Q: The target is an MPN domain-containing protein: MLKLEIPGYIFEDMLEQARAEAPIECCGILAGRNGRAEKLYKMANAEHRRDHFMMEPEQQFEAVRDIRSSSLDMLAIYHSHPETPARPSAEDIRLALTPNVVYVILSLQPNNGPAVKGFQIDDGTVTSVSVRIVEDQQ
The starting design is a 72-residue minibinder: NKTKEEFFEFIDELEEELKKYDPETTKEVIEELKELRERVKNNELTAEVLRKQLSVELKVKKIEEEYVKKHQ

Predicted structure:
Amino acid sequence: MLKLEIPGYIFEDMLEQARAEAPIECCGILAGRNGRAEKLYKMANAEHRRDHFMMEPEQQFEAVRDIRSSSLDMLAIYHSHPETPARPSAEDIRLALTPNVVYVILSLQPNNGPAVKGFQIDDGTVTSVSVRIVEDQQ
Amino acid sequence: NKTKEEFFEFIDELEEELKKYDPETTKEVIEELKELRERVKNNELTAEVLRKQLSVELKVKKIEEEYVKKHQ
Repeated sequence: MLKLEIPGYIFEDMLEQARAEAPIECCGILAGRNGRAEKLYKMANAEHRRDHFMMEPEQQFEAVRDIRSSSLDMLAIYHSHPETPARPSAEDIRLALTPNVVYVILSLQPNNGPAVKGFQIDDGTVTSVSVRIVEDQQ
Repeated sequence: NKTKEEFFEFIDELEEELKKYDPETTKEVIEELKELRERVKNNELTAEVLRKQLSVELKVKKIEEEYVKKHQ
């Protein structure tokens, strides 16, 4: 069963990115070992639509090369919902074409405080995945 | 287009890596790479193509991991 642990300092960096780029969706990749994130790859969103993100291609290539050379696993693909709940949109589901990763959505919906949720998305079927923010050191 | 050139270089790297492994194990992934190359040859890079590129990367890593297990 997929699950994901995100160190607090990585989570705070993701929140900072999401807040800085709102109302545009931010995005990126979490890599690590044994379901615990160790490295955050923040990426520019090459498209500025409400329910659609595209990681900047050259940054994606660089991230994948770095993950490979560091012997890490790609654990999650994340993006933010600046004004909507942490639930995958129809477009998120359609573009969930990378199996065996956790799809992480970070919501900054006003008046609700930040929320982070994880999902496994297989052929249009969405299942919740445990995401825990952990306080530990690297 | 420099971005497309980098995409093709990335595809070339994966194809070269796959030569280390049994053709029956890599056959499907090699066909996926050919399809991605054809899509990009005549079209812009899309979110869909980039998401499929990540999928292929994970498949190549799995092939490598299985190879290492067999030869330990």
Where do they meet?

A: Binder helices 1 and 3 cover a hydrophobic target patch that includes I29, M54, F61, M74 and I77, bordered by E58, R65, R68 and the L97–V101 loop. All structures and outcomes here are computed, not measured.

Q: With that design as the template, what do E48Q and S55K do?

A: Predicted affinity falls sharply. In the template, E48 touches target L97 and S55 grazes L97, T98 and P99. Lysine may crowd that loop, but the variant has no reliable pose to confirm it.

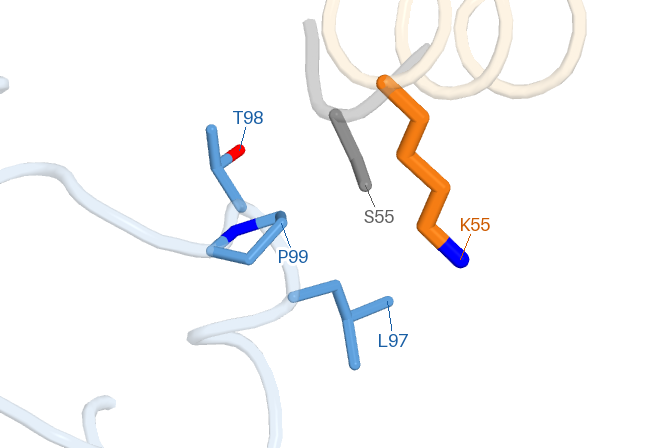
S55K beside target L97, T98 and P99, with the old side chain gray, the new orange and target residues blue. Throughout, dashed lines are the polar contacts of just the one model drawn; the discussion ignores those that don't recur across predictions.

Q: What about L50G with R51Q?

A: This variant is predicted to bind far worse. Glycine gives up leucine's packing against target M54, P57, Q60 and F61, glutamine loses arginine's hydrogen bonds to the target's F53 and L95 backbones, and the binder shifts. Glycine may also loosen helix 3.

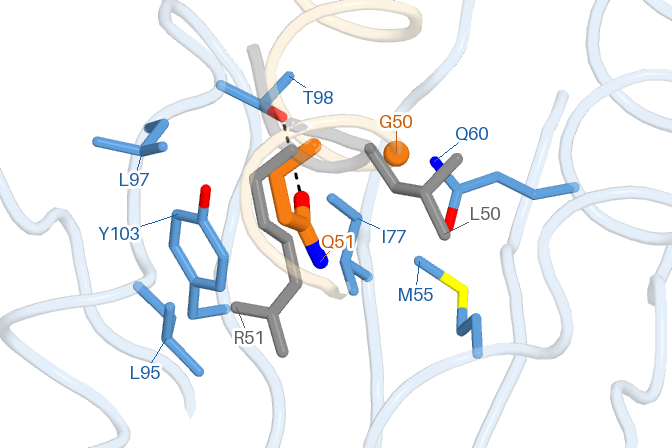
L50G and R51Q near target Q60, L95, L97 and T98.

Q: And E13K with E48N?

A: Predicted binding is much weaker, and no dependable pose emerges. Binder E13 forms salt bridges with target R65 and R68, which could repel a lysine. Any effect of shortening residue 48, beside target L97, cannot be separated out.

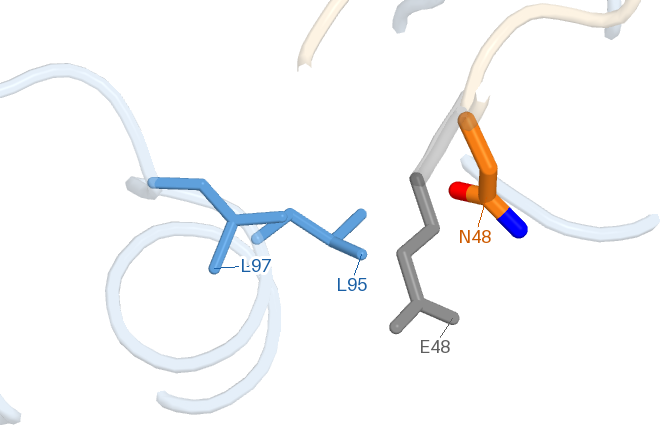
E48N beside target L95 and L97.

Q: How do L54A and E57L fare?

A: Predicted affinity falls. Binder L54 nestles among target I29, Q60, M74, I77 and T98, whereas alanine only grazes T98, probably leaving a cavity. Leucine at 57 loses the salt bridge to target R68, and the pose moves.

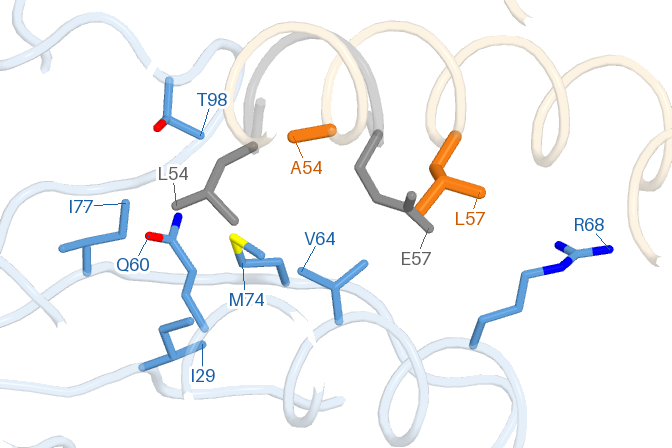
L54A and E57L among target I29, Q60, R68, M74 and I77.

Q: What happens with S55N and K61Y?

A: The variant is predicted to bind much worse. Asparagine, like serine, only brushes the target loop. Tyrosine keeps the hydrogen bond to target L72's backbone but exchanges the D73 salt bridge for packing on R68. Helix 1 loses some packing, though no single contact clearly explains the drop.

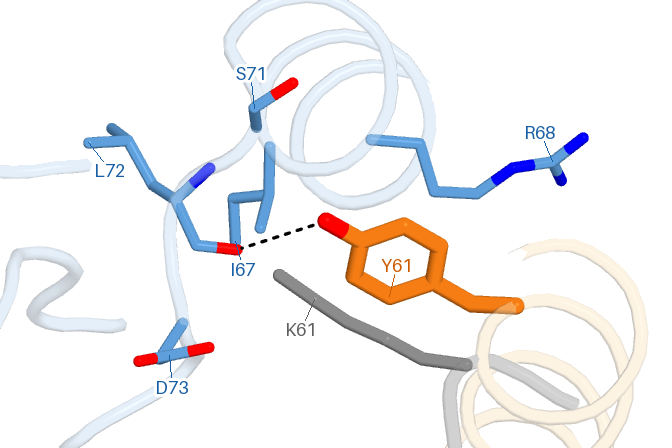
K61Y near target R68, L72 and D73.

Q: What about E6R with R51Q?

A: Predicted affinity rises, and this becomes the template. Binder E6 sits near a like charge, target E58, and arginine turns that into a salt bridge. Q51 still touches target L97 but lacks the bonds to F53 and L95. Charge matching plausibly drives the gain, though neither mutation is tested alone.

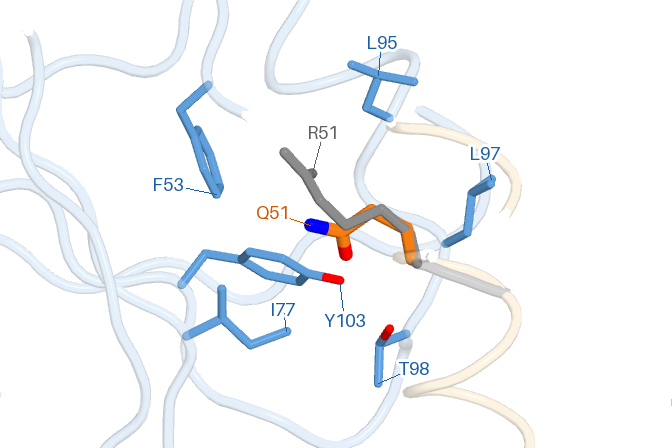
R51Q near target F53, L95, L97 and T98.

Q: And L54I with K61Y?

A: Predicted affinity drops steeply. Isoleucine retains target Q60 and M74 and picks up T98 but misses I29 and I77, suggesting that shape matters as well as hydrophobicity. Tyrosine rests on target R68, without lysine's links to L72 and D73.

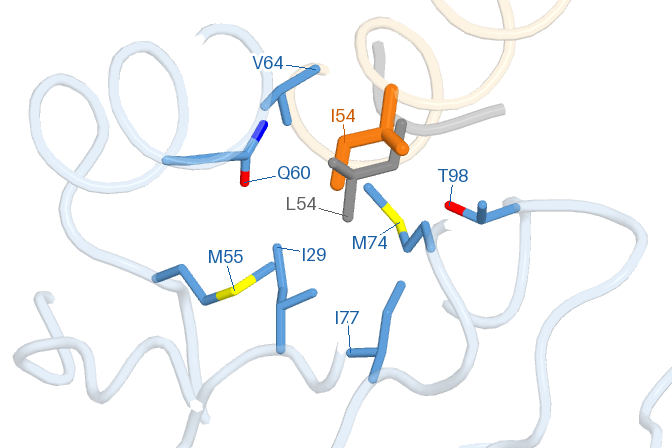
L54I among target I29, Q60, M74 and I77.

Q: What do L54K and L58F do?

A: The variant is predicted to bind far worse and cannot be placed reliably. Lysine would put a charge in the largely hydrophobic pocket around binder L54. Phenylalanine might also crowd target M74, T98 and V101, where the template's L58 rests.

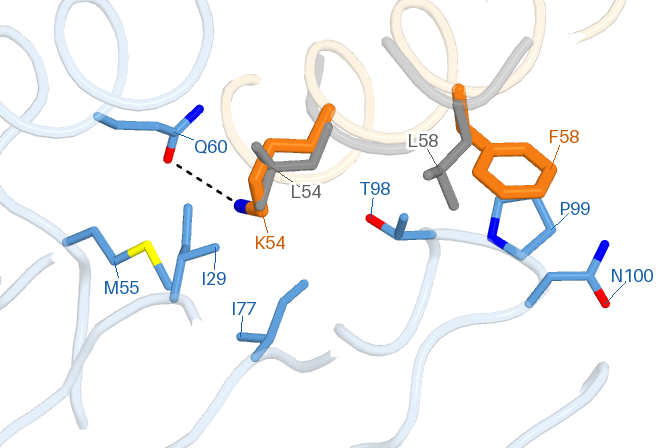
L54K and L58F near target I29, I77, T98 and P99.

Q: How about E13D with L58Q?

A: This pair is predicted to bind better and is carried forward. Glutamine still packs against target M74 and T98, and adds hydrogen bonds to the backbones of M74, P99 and N100, which leucine's side chain cannot make. These probably outweigh residue 13's lost salt bridge to target R65.

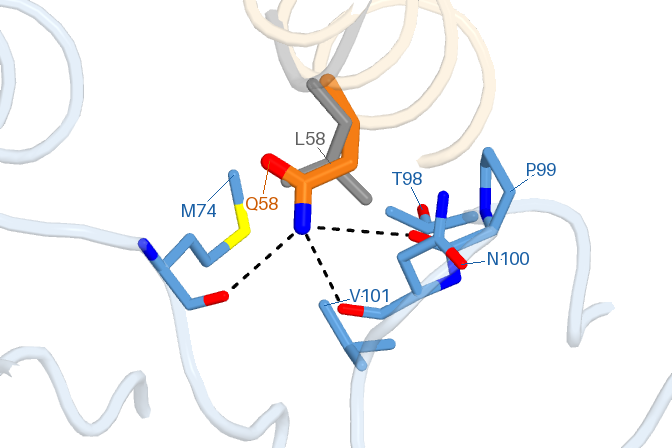
L58Q beside target M74, P99 and N100.

Q: And L45I with K62M?

A: Predicted affinity rises, giving a new template. Residue 45 only skims target M54 either way. Binder K62 has no stable partner, while methionine lies against target P99 and N100, and binder S55 now engages L97 and T98. A flexible nonpolar chain plausibly suits the proline ring, though its effect is not isolated.

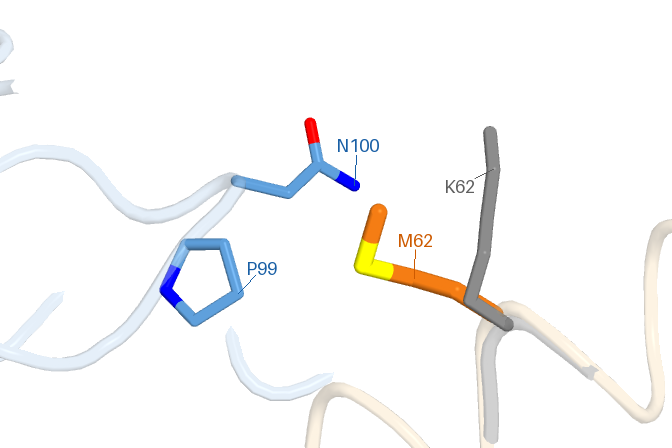
K62M beside target P99 and N100.

Q: What comes of R6E and L50A?

A: Predicted binding is far weaker, with no trustworthy pose. Binder R6 pairs with target E58 and E62, both likely to repel glutamate. Alanine also offers less surface than leucine to target M54, P57 and Q60.

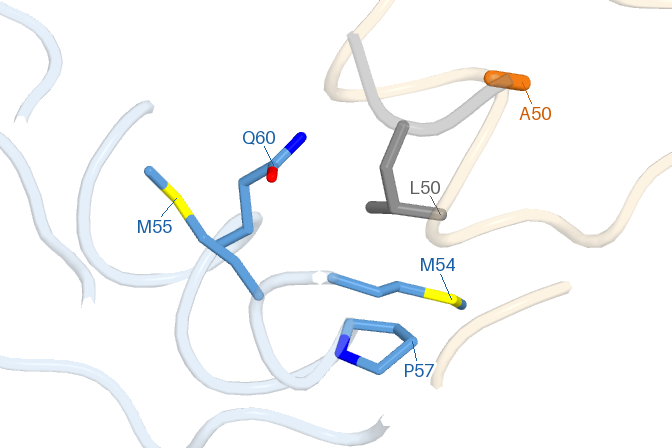
L50A, laid onto the earlier design's pose, near target M54, P57 and Q60.

Q: What if L50A comes with T3L?

A: Predicted affinity falls, less severely. Leucine at 3 keeps target P57 and adds E58, while A50 keeps target M54 but stops packing against P57 and Q60. That suggests position 50 needs bulk, and that R6E deepens the previous loss.

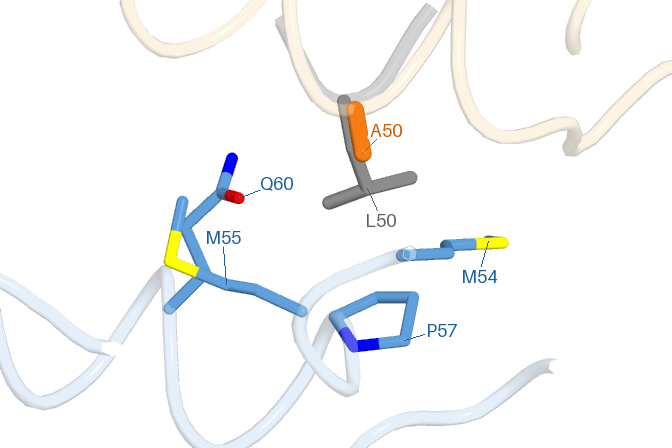
L50A beside target M54, P57 and Q60.

Q: And Q53Y with Q58Y?

A: The variant is predicted to bind much worse. Y53 stays on target F61 but loses the hydrogen bond to Q60. Y58 bonds to target N100 but forfeits glutamine's backbone network, and binder K59 and M62 leave target P99. The rings seem poor substitutes for these amides.

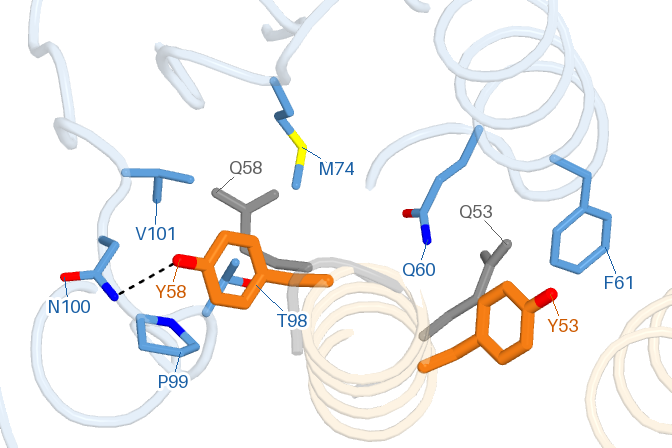
Q53Y and Q58Y near target Q60, F61, P99 and N100.

Q: How do E57Y and K61A fare?

A: Predicted affinity is about the same, so the template stays. Tyrosine lies against target V64 and R68 without glutamate's salt bridge, and alanine lets go of target L72 and D73. These polar links look dispensable, although a new bridge from binder E17 to target R68 may compensate.

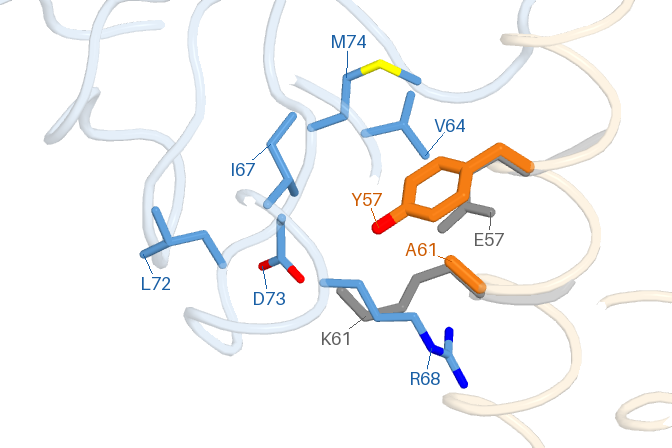
E57Y and K61A near target V64, R68, L72 and D73.

Q: What about T25A with E57N?

A: Predicted binding hardly changes, and neither is kept. Residue 25, on helix 2, has no lasting target contact either way. Asparagine keeps target V64 and replaces the R68 salt bridge with a hydrogen bond, while binder E17 again pairs with that arginine.

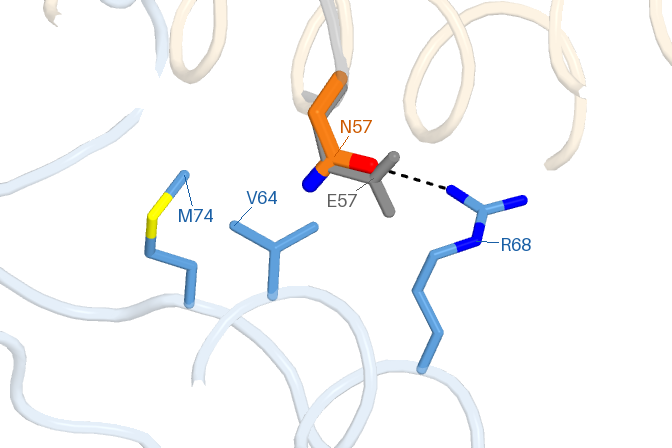
E57N beside target V64 and R68.

Q: And I45H with L54K?

A: Predicted affinity plunges, leaving no credible pose. Binder I45 only grazes target M54, whereas L54 sits among target I29, Q60, M74 and I77. Burying a charge is the likelier problem, consistent with the other L54K variant.

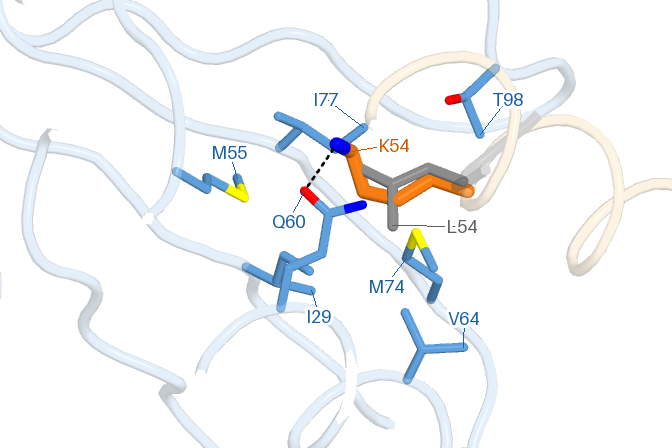
L54K among target I29, Q60, M74 and I77.

Q: What do K2R and I45V do?

A: The variant is predicted to bind about as well, and the template stands. Both mutations are conservative and peripheral: before and after, residue 2 just brushes target E58, and residue 45 target M54.

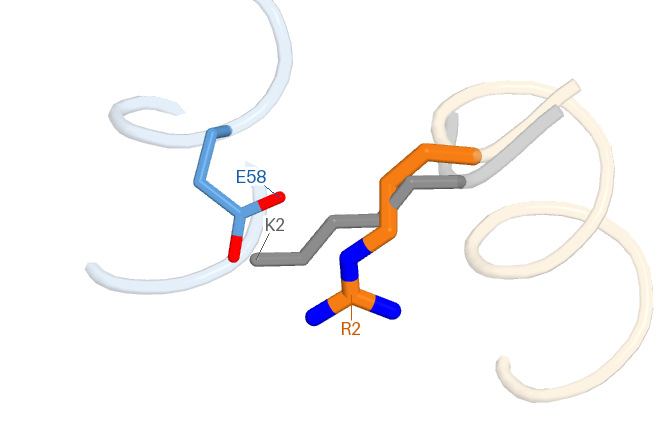
K2R beside target E58.

Q: How about F10R with E48R?

A: Predicted affinity holds roughly level, and neither is adopted. R10 keeps phenylalanine's contact with target F61, while R48 keeps target L95 and adds L97. They approach like charges, target R68 and R94 respectively, and the contacts do not show why that is tolerated.

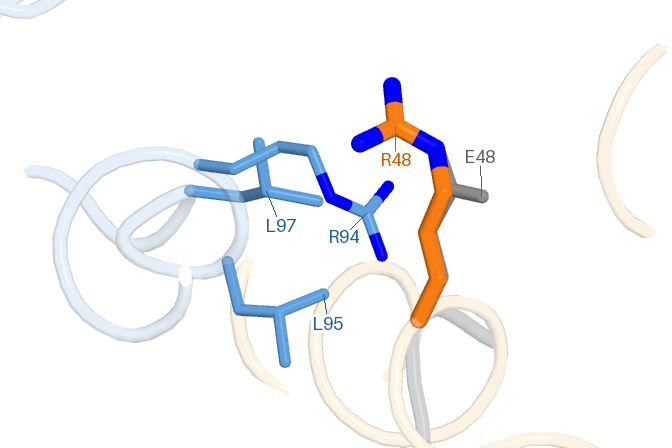
E48R near target R94, L95 and L97.

Q: Which design is best overall?

A: The template carrying E6R, E13D, L45I, R51Q, L58Q and K62M, which is predicted to bind far better than the start, with a confidently modelled interface: NKTKERFFEFIDDLEEELKKYDPETTKEVIEELKELRERVKNNEITAEVLQKQLSVEQKVKMIEEEYVKKHQ

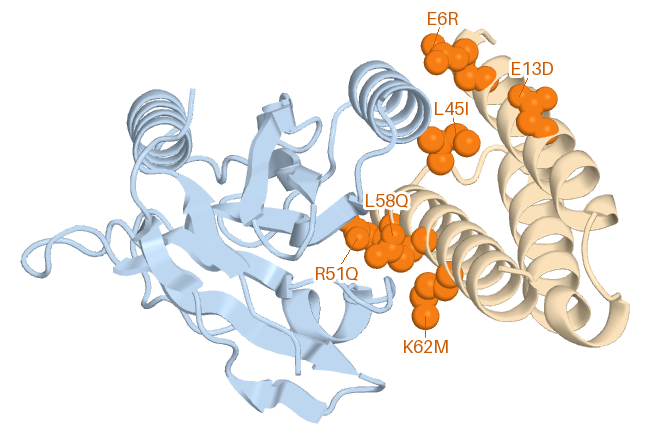
The final complex, with the target pale blue, the binder pale orange and side chains that differ from the start as orange spheres.

Q: What does this target want from a binder?

A: Since mutations come in pairs, individual roles are inferred. The predictions favor leucines at binder 50 and 54, the first against target M54 and P57, the second among I29, M74 and I77. Around them, they favor arginine at 6 facing target E58 and E62, glutamine at 58 bonding to the target backbone, methionine at 62 on target P99, and possibly glutamine at 53 for target Q60. Binder positions 2, 10, 25, 45, 48 and 57 accept some substitutions, and 61 accepts alanine.

The predictions disfavor shrinking 50, shrinking, reshaping or charging 54, and placing an acid at 6 or an aromatic ring at 58. Lysine at 13 or 55 and tyrosine at 53 or 61 also warrant caution, appearing only in variants predicted to bind far worse.